Scientist: The target is a phage protein from Tegunavirus: MKFRIGHTVEVVGSHNPNSGKTGVIISLPGVLPEPFNKTHAIVSINDYQYSVKLTDLKRVRIEPAFAVQDEVVVNTYTHPMNGATGVVVQKWHSGGRSQYLVVDGNYGIFNEDELSSK

The starting binder is a nanobody: EVQLVESGGGLVQPGGSLRLSCTTSTSILRFVIMGWYRQAPGKQRELVASILRLGKTAYADSMKGRFTISRDNARNTVFLEMNNLTTEDTAVYYCNARRVARGGTAVDYWGQGTQVTVSS

Structure prediction before any mutation:
């Protein structure tokens, strides 16, 4: 599993005081001295910085990037609508991610990472 | 401006004890980690002990359980208790606090240091 700066994560593990809280990764391992330097990321939770083992983090779904009626650009080069501007007409959560029905004369179902704002 | 002020250093006989304090001008809850470093004459600055925001501690291997780091969040203070001191512990001891800036880089704050001298 890959984590990146900017990812939203949940702290997991019942022994961690922040277990169940969500935050944003602001640093990958390497910013702390030994012994923490290889195993701990830095997570911002409510504007406080915490060092958390990568094994105690879970990537979480954030709020959908697009709403119904938003204009979006399709960025899926293997799809016939690639490069088209369409309108989001439905959205739902499935399989741990947001999906969108986009219409531009044609229609398609896209994941969030396959769309961008117009 | 963040300022760190060390105190509690001084002259002590071998086998003695000292307690160092580091008081910050801001809440120590702002820092992901705080620590104590030391530098003896002619030697490189070395990590002595560190403490994470939530209290987990780590010590340099050479400290062998003689030193204890602790924190008092209400007083914005980090302590180093040093026991069974020897002449080899003679050094200037520095407090460090670290936070992370945007982009993931470290921002360090250092105190001016407090002298510890262990001599007969």
């Amino acid at each position: 599993m890959k984590f990146r700066i900017g990812h939203t994560v949940e702290v997991v593990g019942s022994h961690n005081p922040n277990s169940g809280k969500t935050g944003v990764i602001i640093s990958l391992p390497g910013v702390l001295p030994e012994p923490f330097n290889k195993t701990h990321a830095i997570v911002s939770i409510n504007d406080y910085q915490y060092s958390v083992k990568l094994t105690d983090l879970k990537r979480v779904r954030i709020e959908p990037a697009f709403a119904v009626q938003d204009e979006v650009v399709v960025n899926t080069y293997t799809h016939p609508m690639n490069g088209a501007t369409g309108v989001v007409v439905q959205k739902w959560h499935s399989g741990g991610r947001s999906q969108y029905l986009v219409v531009d004369g044609n229609y398609g179902i896209f994941n969030e990472d396959e769309l961008s704002s117009k | 401006e963040v300022q760190l002020v060390e105190s509690g250093g001084g002259l002590v006989q071998p086998g003695g004890s000292l307690r160092l304090s580091c008081t910050t001008s801001t809440s120590i809850l702002r820092f992901v980690i705080m620590g104590w470093y030391r530098q003896a004459p002619g030697k490189q600055r070395e990590l002595v002990a560190s403490i994470l925001r939530l209290g987990k501690t780590a010590y340099a291997d050479s400290m062998k359980g003689r030193f204890t780091i602790s924190r008092d969040n209400a007083r914005n203070t980090v302590f180093l208790e040093m026991n069974n001191l020897t002449t080899e512990d003679t050094a200037v001891y520095y407090c460090n606090a670290r936070r992370v800036a945007r982009g993931g880089t470290a921002v360090d704050y250092w105190g001016q240091g407090t002298q510890v001298t262990v001599s007969s």

How does it sit on the target?

Colleague: Every structure and effect on binding here is computed, not measured. Numbering runs sequentially along each chain, with no antibody scheme.

In the binder's CDR1, L29 rests on target Y48, V32 on the strand residues I42, Q49, Y50 and S51, and I33 on the loop residues L32, P33 and F36. In CDR2, L52, K56 and A58 gather around target F36, while R53 and L54 meet target Y50. In CDR3, V100 covers a largely hydrophobic patch, and R98 and the backbone of G104 hydrogen-bond to target V31 and S27, respectively. This design is our first reference.

Scientist: Is L29F/A58L expected to enhance or reduce affinity?

Colleague: It is expected to reduce it. Binder L29 lies against target Y48, and A58 against target P35 and F36. With both enlarged, the nanobody has no reliable placement. Crowding is plausible, but either mutation could be responsible.

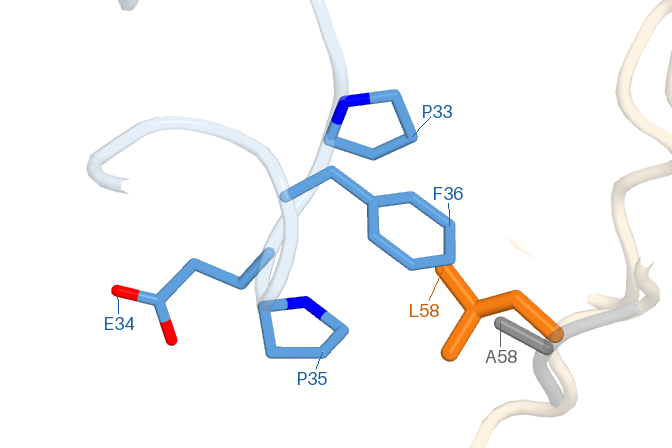
A58L beside target P33, E34, P35 and F36, with the old side chain gray, the new one orange and target residues blue. In every panel, a dashed line is a polar contact in that particular model; the text counts only contacts that most of the models share.

Scientist: If the reference acquires L52S/R98K/V100A, which way would binding move?

Colleague: Sharply downward, by prediction. Binder L52 packs against target F36 and S51, R98 bonds to the backbone of target V31, and V100 covers target I26, S27, V31 and I42. Serine and alanine offer less nonpolar surface, which may matter, but the variant's contacts are uncertain and the effects cannot be separated.

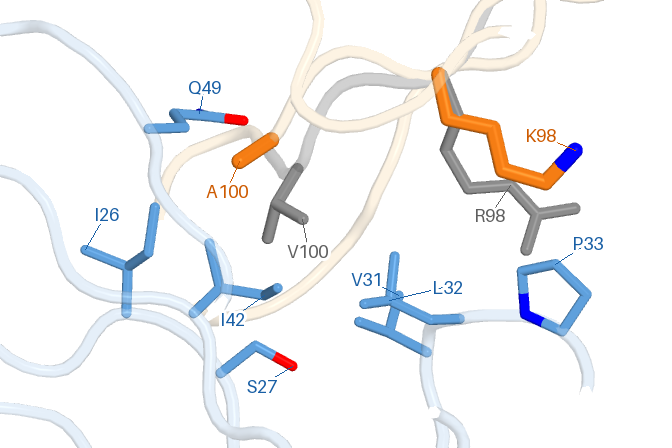
V100A and R98K overlaid on the earlier pose, with target I26, S27, V31, L32, P33, I42 and Q49.

Scientist: Will the target be bound less tightly after V32P/L52T?

Colleague: Yes, far less tightly in the prediction, with no dependable pose. Binder V32 normally spans target I42 and Q49 through S51. Proline could distort CDR1, while threonine shortens the side chain facing target F36. This round isolates neither.

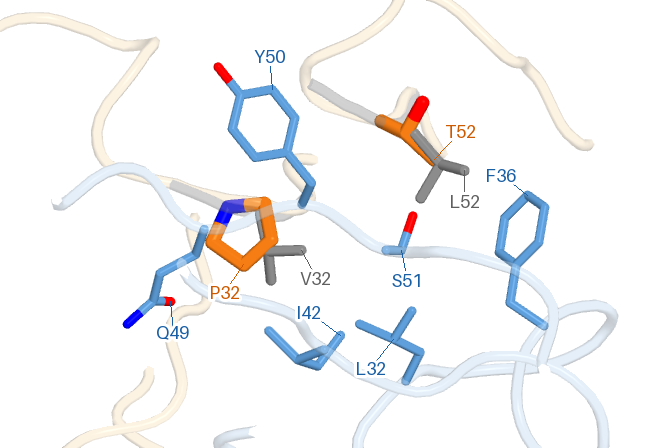
V32P and L52T overlaid on the earlier pose, with target L32, F36, I42, Q49, Y50 and S51.

Scientist: Does V32L/L52W/L54T undermine what the reference does well?

Colleague: Yes, it is predicted to undermine it badly. Binder positions 32 and 52, already in contact with the target, both grow, while the leucine against target P17 and Y50 becomes smaller and more polar. The fit may be spoiled, though where the new side chains settle is unclear.

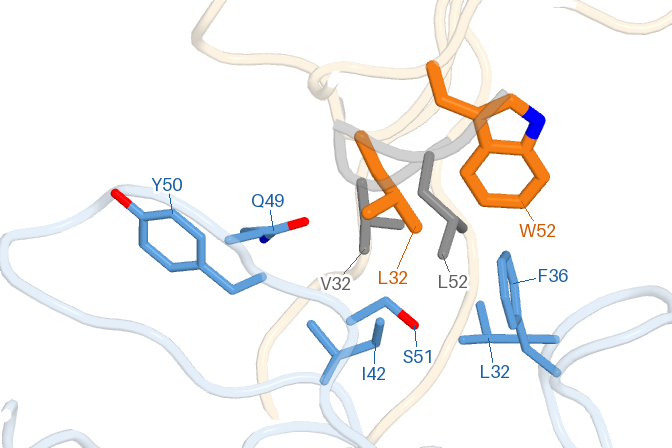
V32L and L52W near target L32, F36, I42, Q49, Y50 and S51.

Scientist: Should we expect V100P to raise or lower affinity?

Colleague: We should expect it to lower it. Besides packing, binder V100 makes a backbone hydrogen bond to target Q49. Proline lacks an amide hydrogen and restricts the backbone, so it may disrupt that arrangement. No trustworthy pose is available to confirm this.

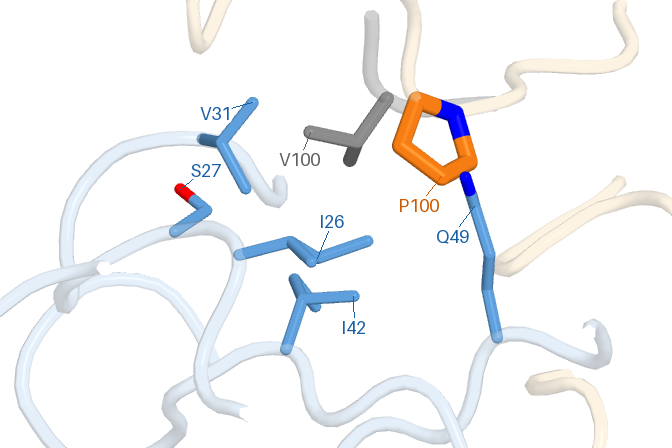
V100P overlaid on the earlier pose, with target I26, S27, V31, I42 and Q49.

Scientist: Suppose the reference takes on L29P/R53K/V100I. Where does binding go?

Colleague: Most likely a long way down. Binder L29 and R53 both lean on target Y48, and R53 also packs against and hydrogen-bonds to target Y50. Those residues change along with the valine on the hydrophobic patch, and the new complex is too uncertain to single out a cause.

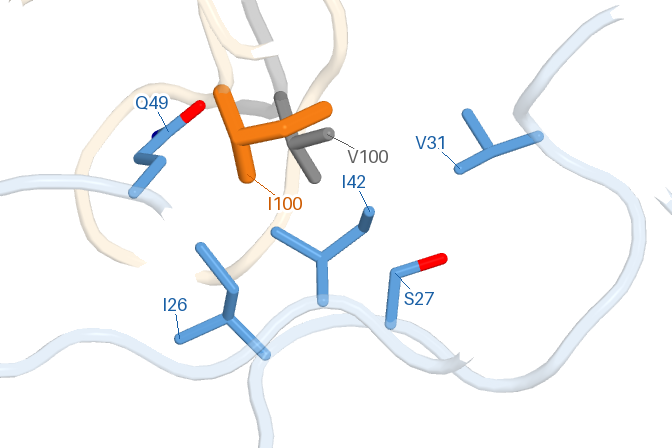
V100I overlaid on the earlier pose, with target I26, S27, V31, I42 and Q49.

Scientist: Will S50D loosen the hold on the target?

Colleague: Yes, the predicted hold is looser. Binder S50 only grazes target F36. The aspartate's placement is unresolved, but a charge beside that aromatic ring could lose contact with water without gaining a partner.

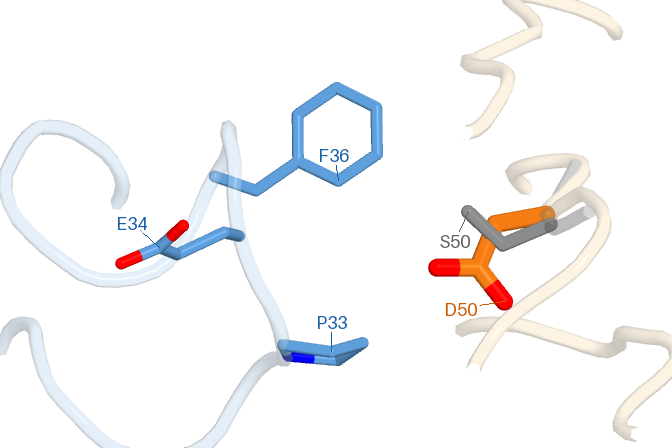
S50D near target P33, E34 and F36.

Scientist: Does L52I/R53S/R99H detract from the reference?

Colleague: Yes, modelled binding weakens. Isoleucine changes the shape facing target F36, serine has little reach toward target Y48 and Y50, and histidine replaces an arginine that just brushes target Q49. Lost packing is a reasonable guess, although the variant has no clear pose.

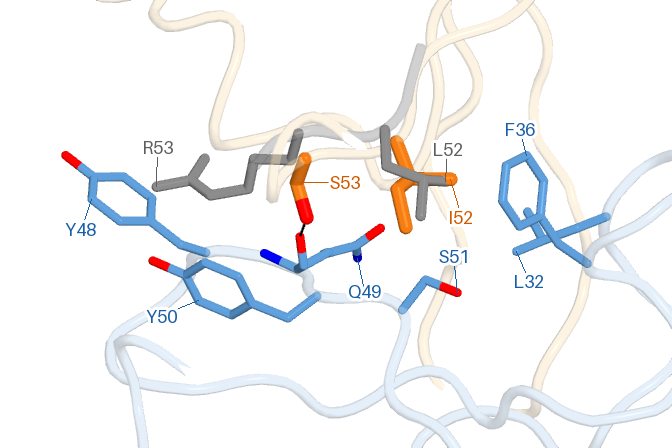
R53S and L52I near target L32, F36, Y48, Q49, Y50 and S51.

Scientist: Is L54F likely to be affinity-enhancing or affinity-reducing?

Colleague: It is expected to be reducing. Binder L54 fits against target P17 and Y50, where a larger, rigid ring may be awkward. The new contacts cannot be assigned with confidence, and the starting design remains the reference.

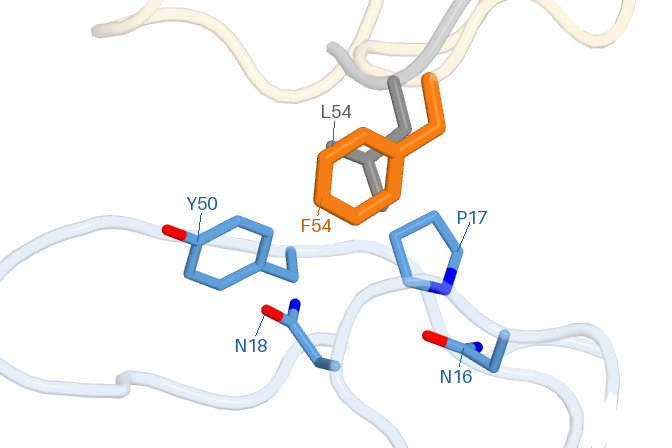
L54F near target N16, P17, N18 and Y50.

Scientist: In which direction would R30K/V100I move binding?

Colleague: Upward, by prediction, and this becomes the reference. Binder position 30 skims target Q49 with either side chain. I100 keeps the backbone bond to target Q49 and the packing against I26, V31 and I42, while trading packing on S27 for Q49. Its extra carbon may fill the patch better, though R30K could contribute too.

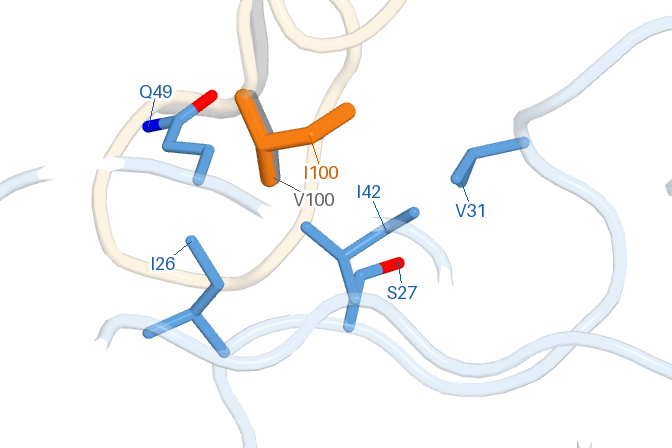
V100I among target I26, S27, V31, I42 and Q49.

Scientist: Will the target be held less tightly after L52T alone?

Colleague: Yes, computed binding is much weaker. Leucine contacts target F36 and S51, whereas the threonine variant finds no convincing placement. This reference seems to depend on the longer, nonpolar side chain.

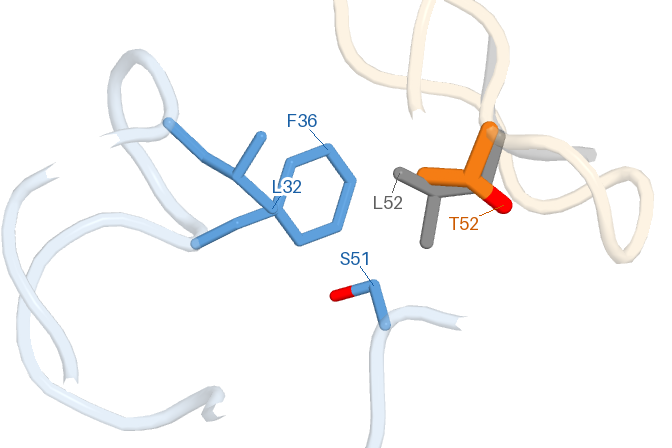
L52T overlaid on the earlier pose, with target L32, F36 and S51.

Scientist: Does R98S undercut the reference?

Colleague: Yes, severely, according to the prediction. Binder R98 reaches the backbone of target V31 with a hydrogen bond. Serine is probably too short to reach that loop at all, although its pose is uncertain.

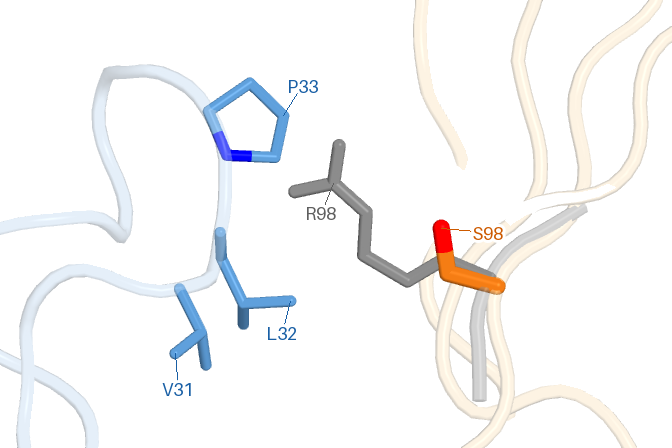
R98S overlaid on the earlier pose, with target V31, L32 and P33.

Scientist: Is K56R expected to strengthen or weaken binding?

Colleague: It is expected to weaken it. Both lysine and arginine lie against target F36 and put a positive charge near target K53. The likely repulsion persists, but the contacts do not explain why arginine fares worse.

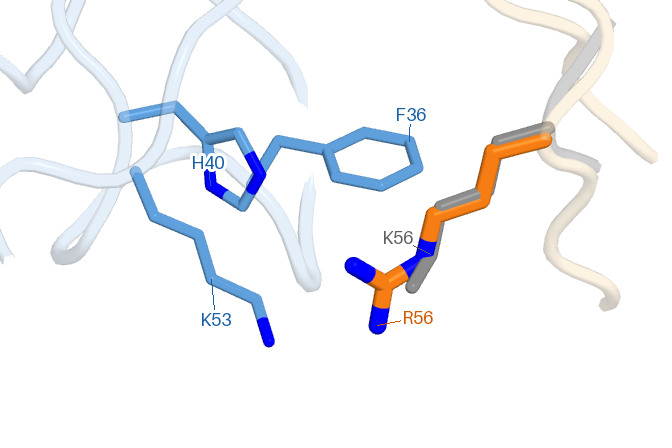
K56R near target F36, H40 and K53.

Scientist: If the binder acquires R53L, where would binding head?

Colleague: Most likely upward, and the mutation is carried forward. Leucine gives up the hydrogen bond to target Y50 but still packs against Y48 and Y50, and binder V32 gains contact with target L32. Covering the tyrosine rings apparently matters more than that bond.

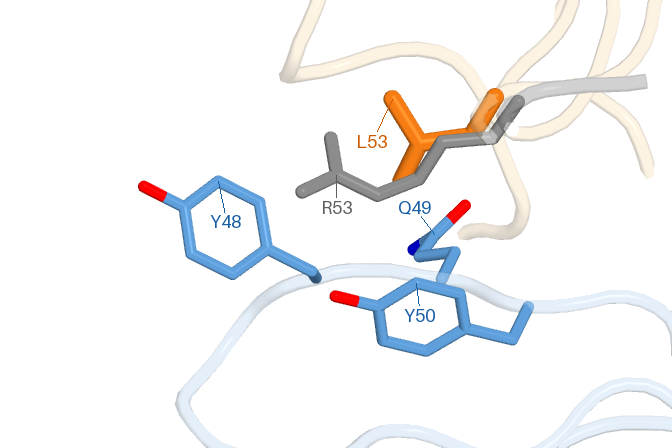
R53L beside target Y48, Q49 and Y50.

Scientist: Will binding be less tight after K56E/R98K/G103S?

Colleague: No, it is predicted to be tighter, and all three join the reference. Binder E56 stays against target F36 and removes the like-charge pairing with target K53, a plausible benefit. K98 loses the hydrogen bond and only brushes target V31 and L32. Position 103 goes from grazing target I5 to having no consistent contact. Binder V32 also loses its packing with target L32, and I100 with target V31. The gain comes despite these losses, and no single mutation can be credited.

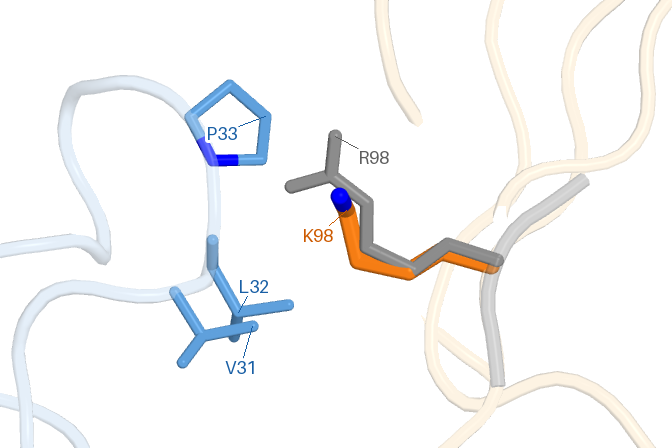
R98K near target V31, L32 and P33.

Scientist: Does L52T undermine what this reference does well?

Colleague: No, it is predicted to build on it, and it is kept. T52 retains target F36 but lets go of S51, while binder V32 regains target L32. The same mutation is very costly before R53L and K56E/R98K/G103S arrive. Perhaps those let CDR2 settle differently, but the contacts do not establish why the effect reverses.

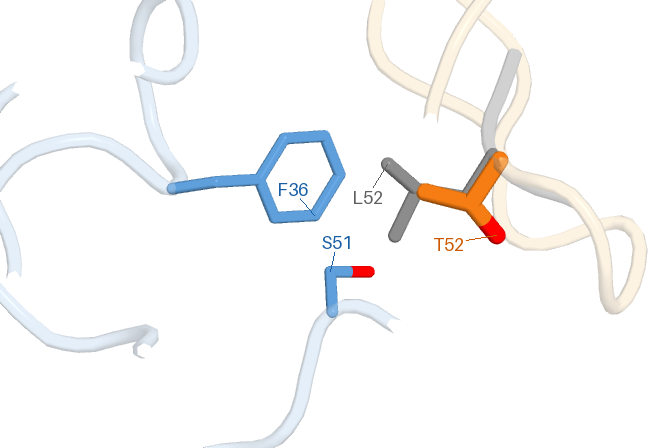
L52T beside target F36 and S51.

Scientist: Which design is best overall?

Colleague: The one carrying R30K/L52T/R53L/K56E/R98K/V100I/G103S. Its predicted binding is far better than the starting design's, and its interface is modelled with confidence: EVQLVESGGGLVQPGGSLRLSCTTSTSILKFVIMGWYRQAPGKQRELVASITLLGETAYADSMKGRFTISRDNARNTVFLEMNNLTTEDTAVYYCNAKRIARSGTAVDYWGQGTQVTVSS

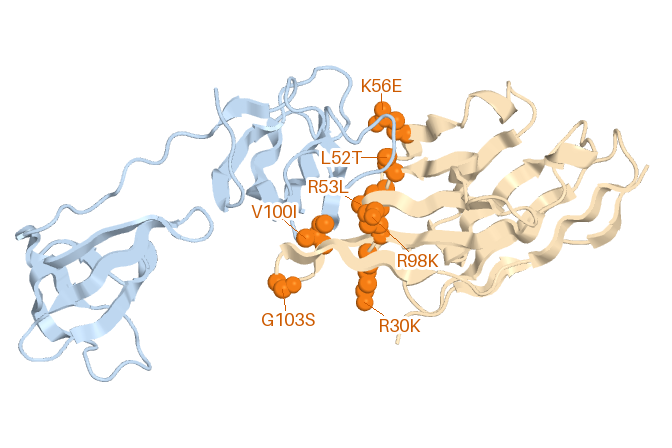
The whole final complex, with the target pale blue, the binder pale orange and side chains that differ from the start as orange spheres.

Scientist: So what does this target want from a binder?

Colleague: The predictions favor mostly aliphatic side chains of moderate size. Binder L29, L53 and L54 cover target Y48 and Y50, V32 lies across the strands, and I100 meets target I26, S27 and I42 while its backbone bonds to Q49. Binder I33, T52, E56 and A58 surround target F36.

Near target K53, they favor a design with glutamate at binder position 56, and disfavor arginine. Position 98 seems to need a long side chain, arginine or lysine, that reaches target V31. Position 52 depends on context, with threonine favored only after the other changes.

As single mutations in the binder, they disfavor proline at 100, aspartate at 50, phenylalanine at 54 and serine at 98. Replacing L29, V32 or A58 also looks risky, though that evidence comes only from combinations, and a losing combination can contain a mutation, such as V100I, that appears in the best design.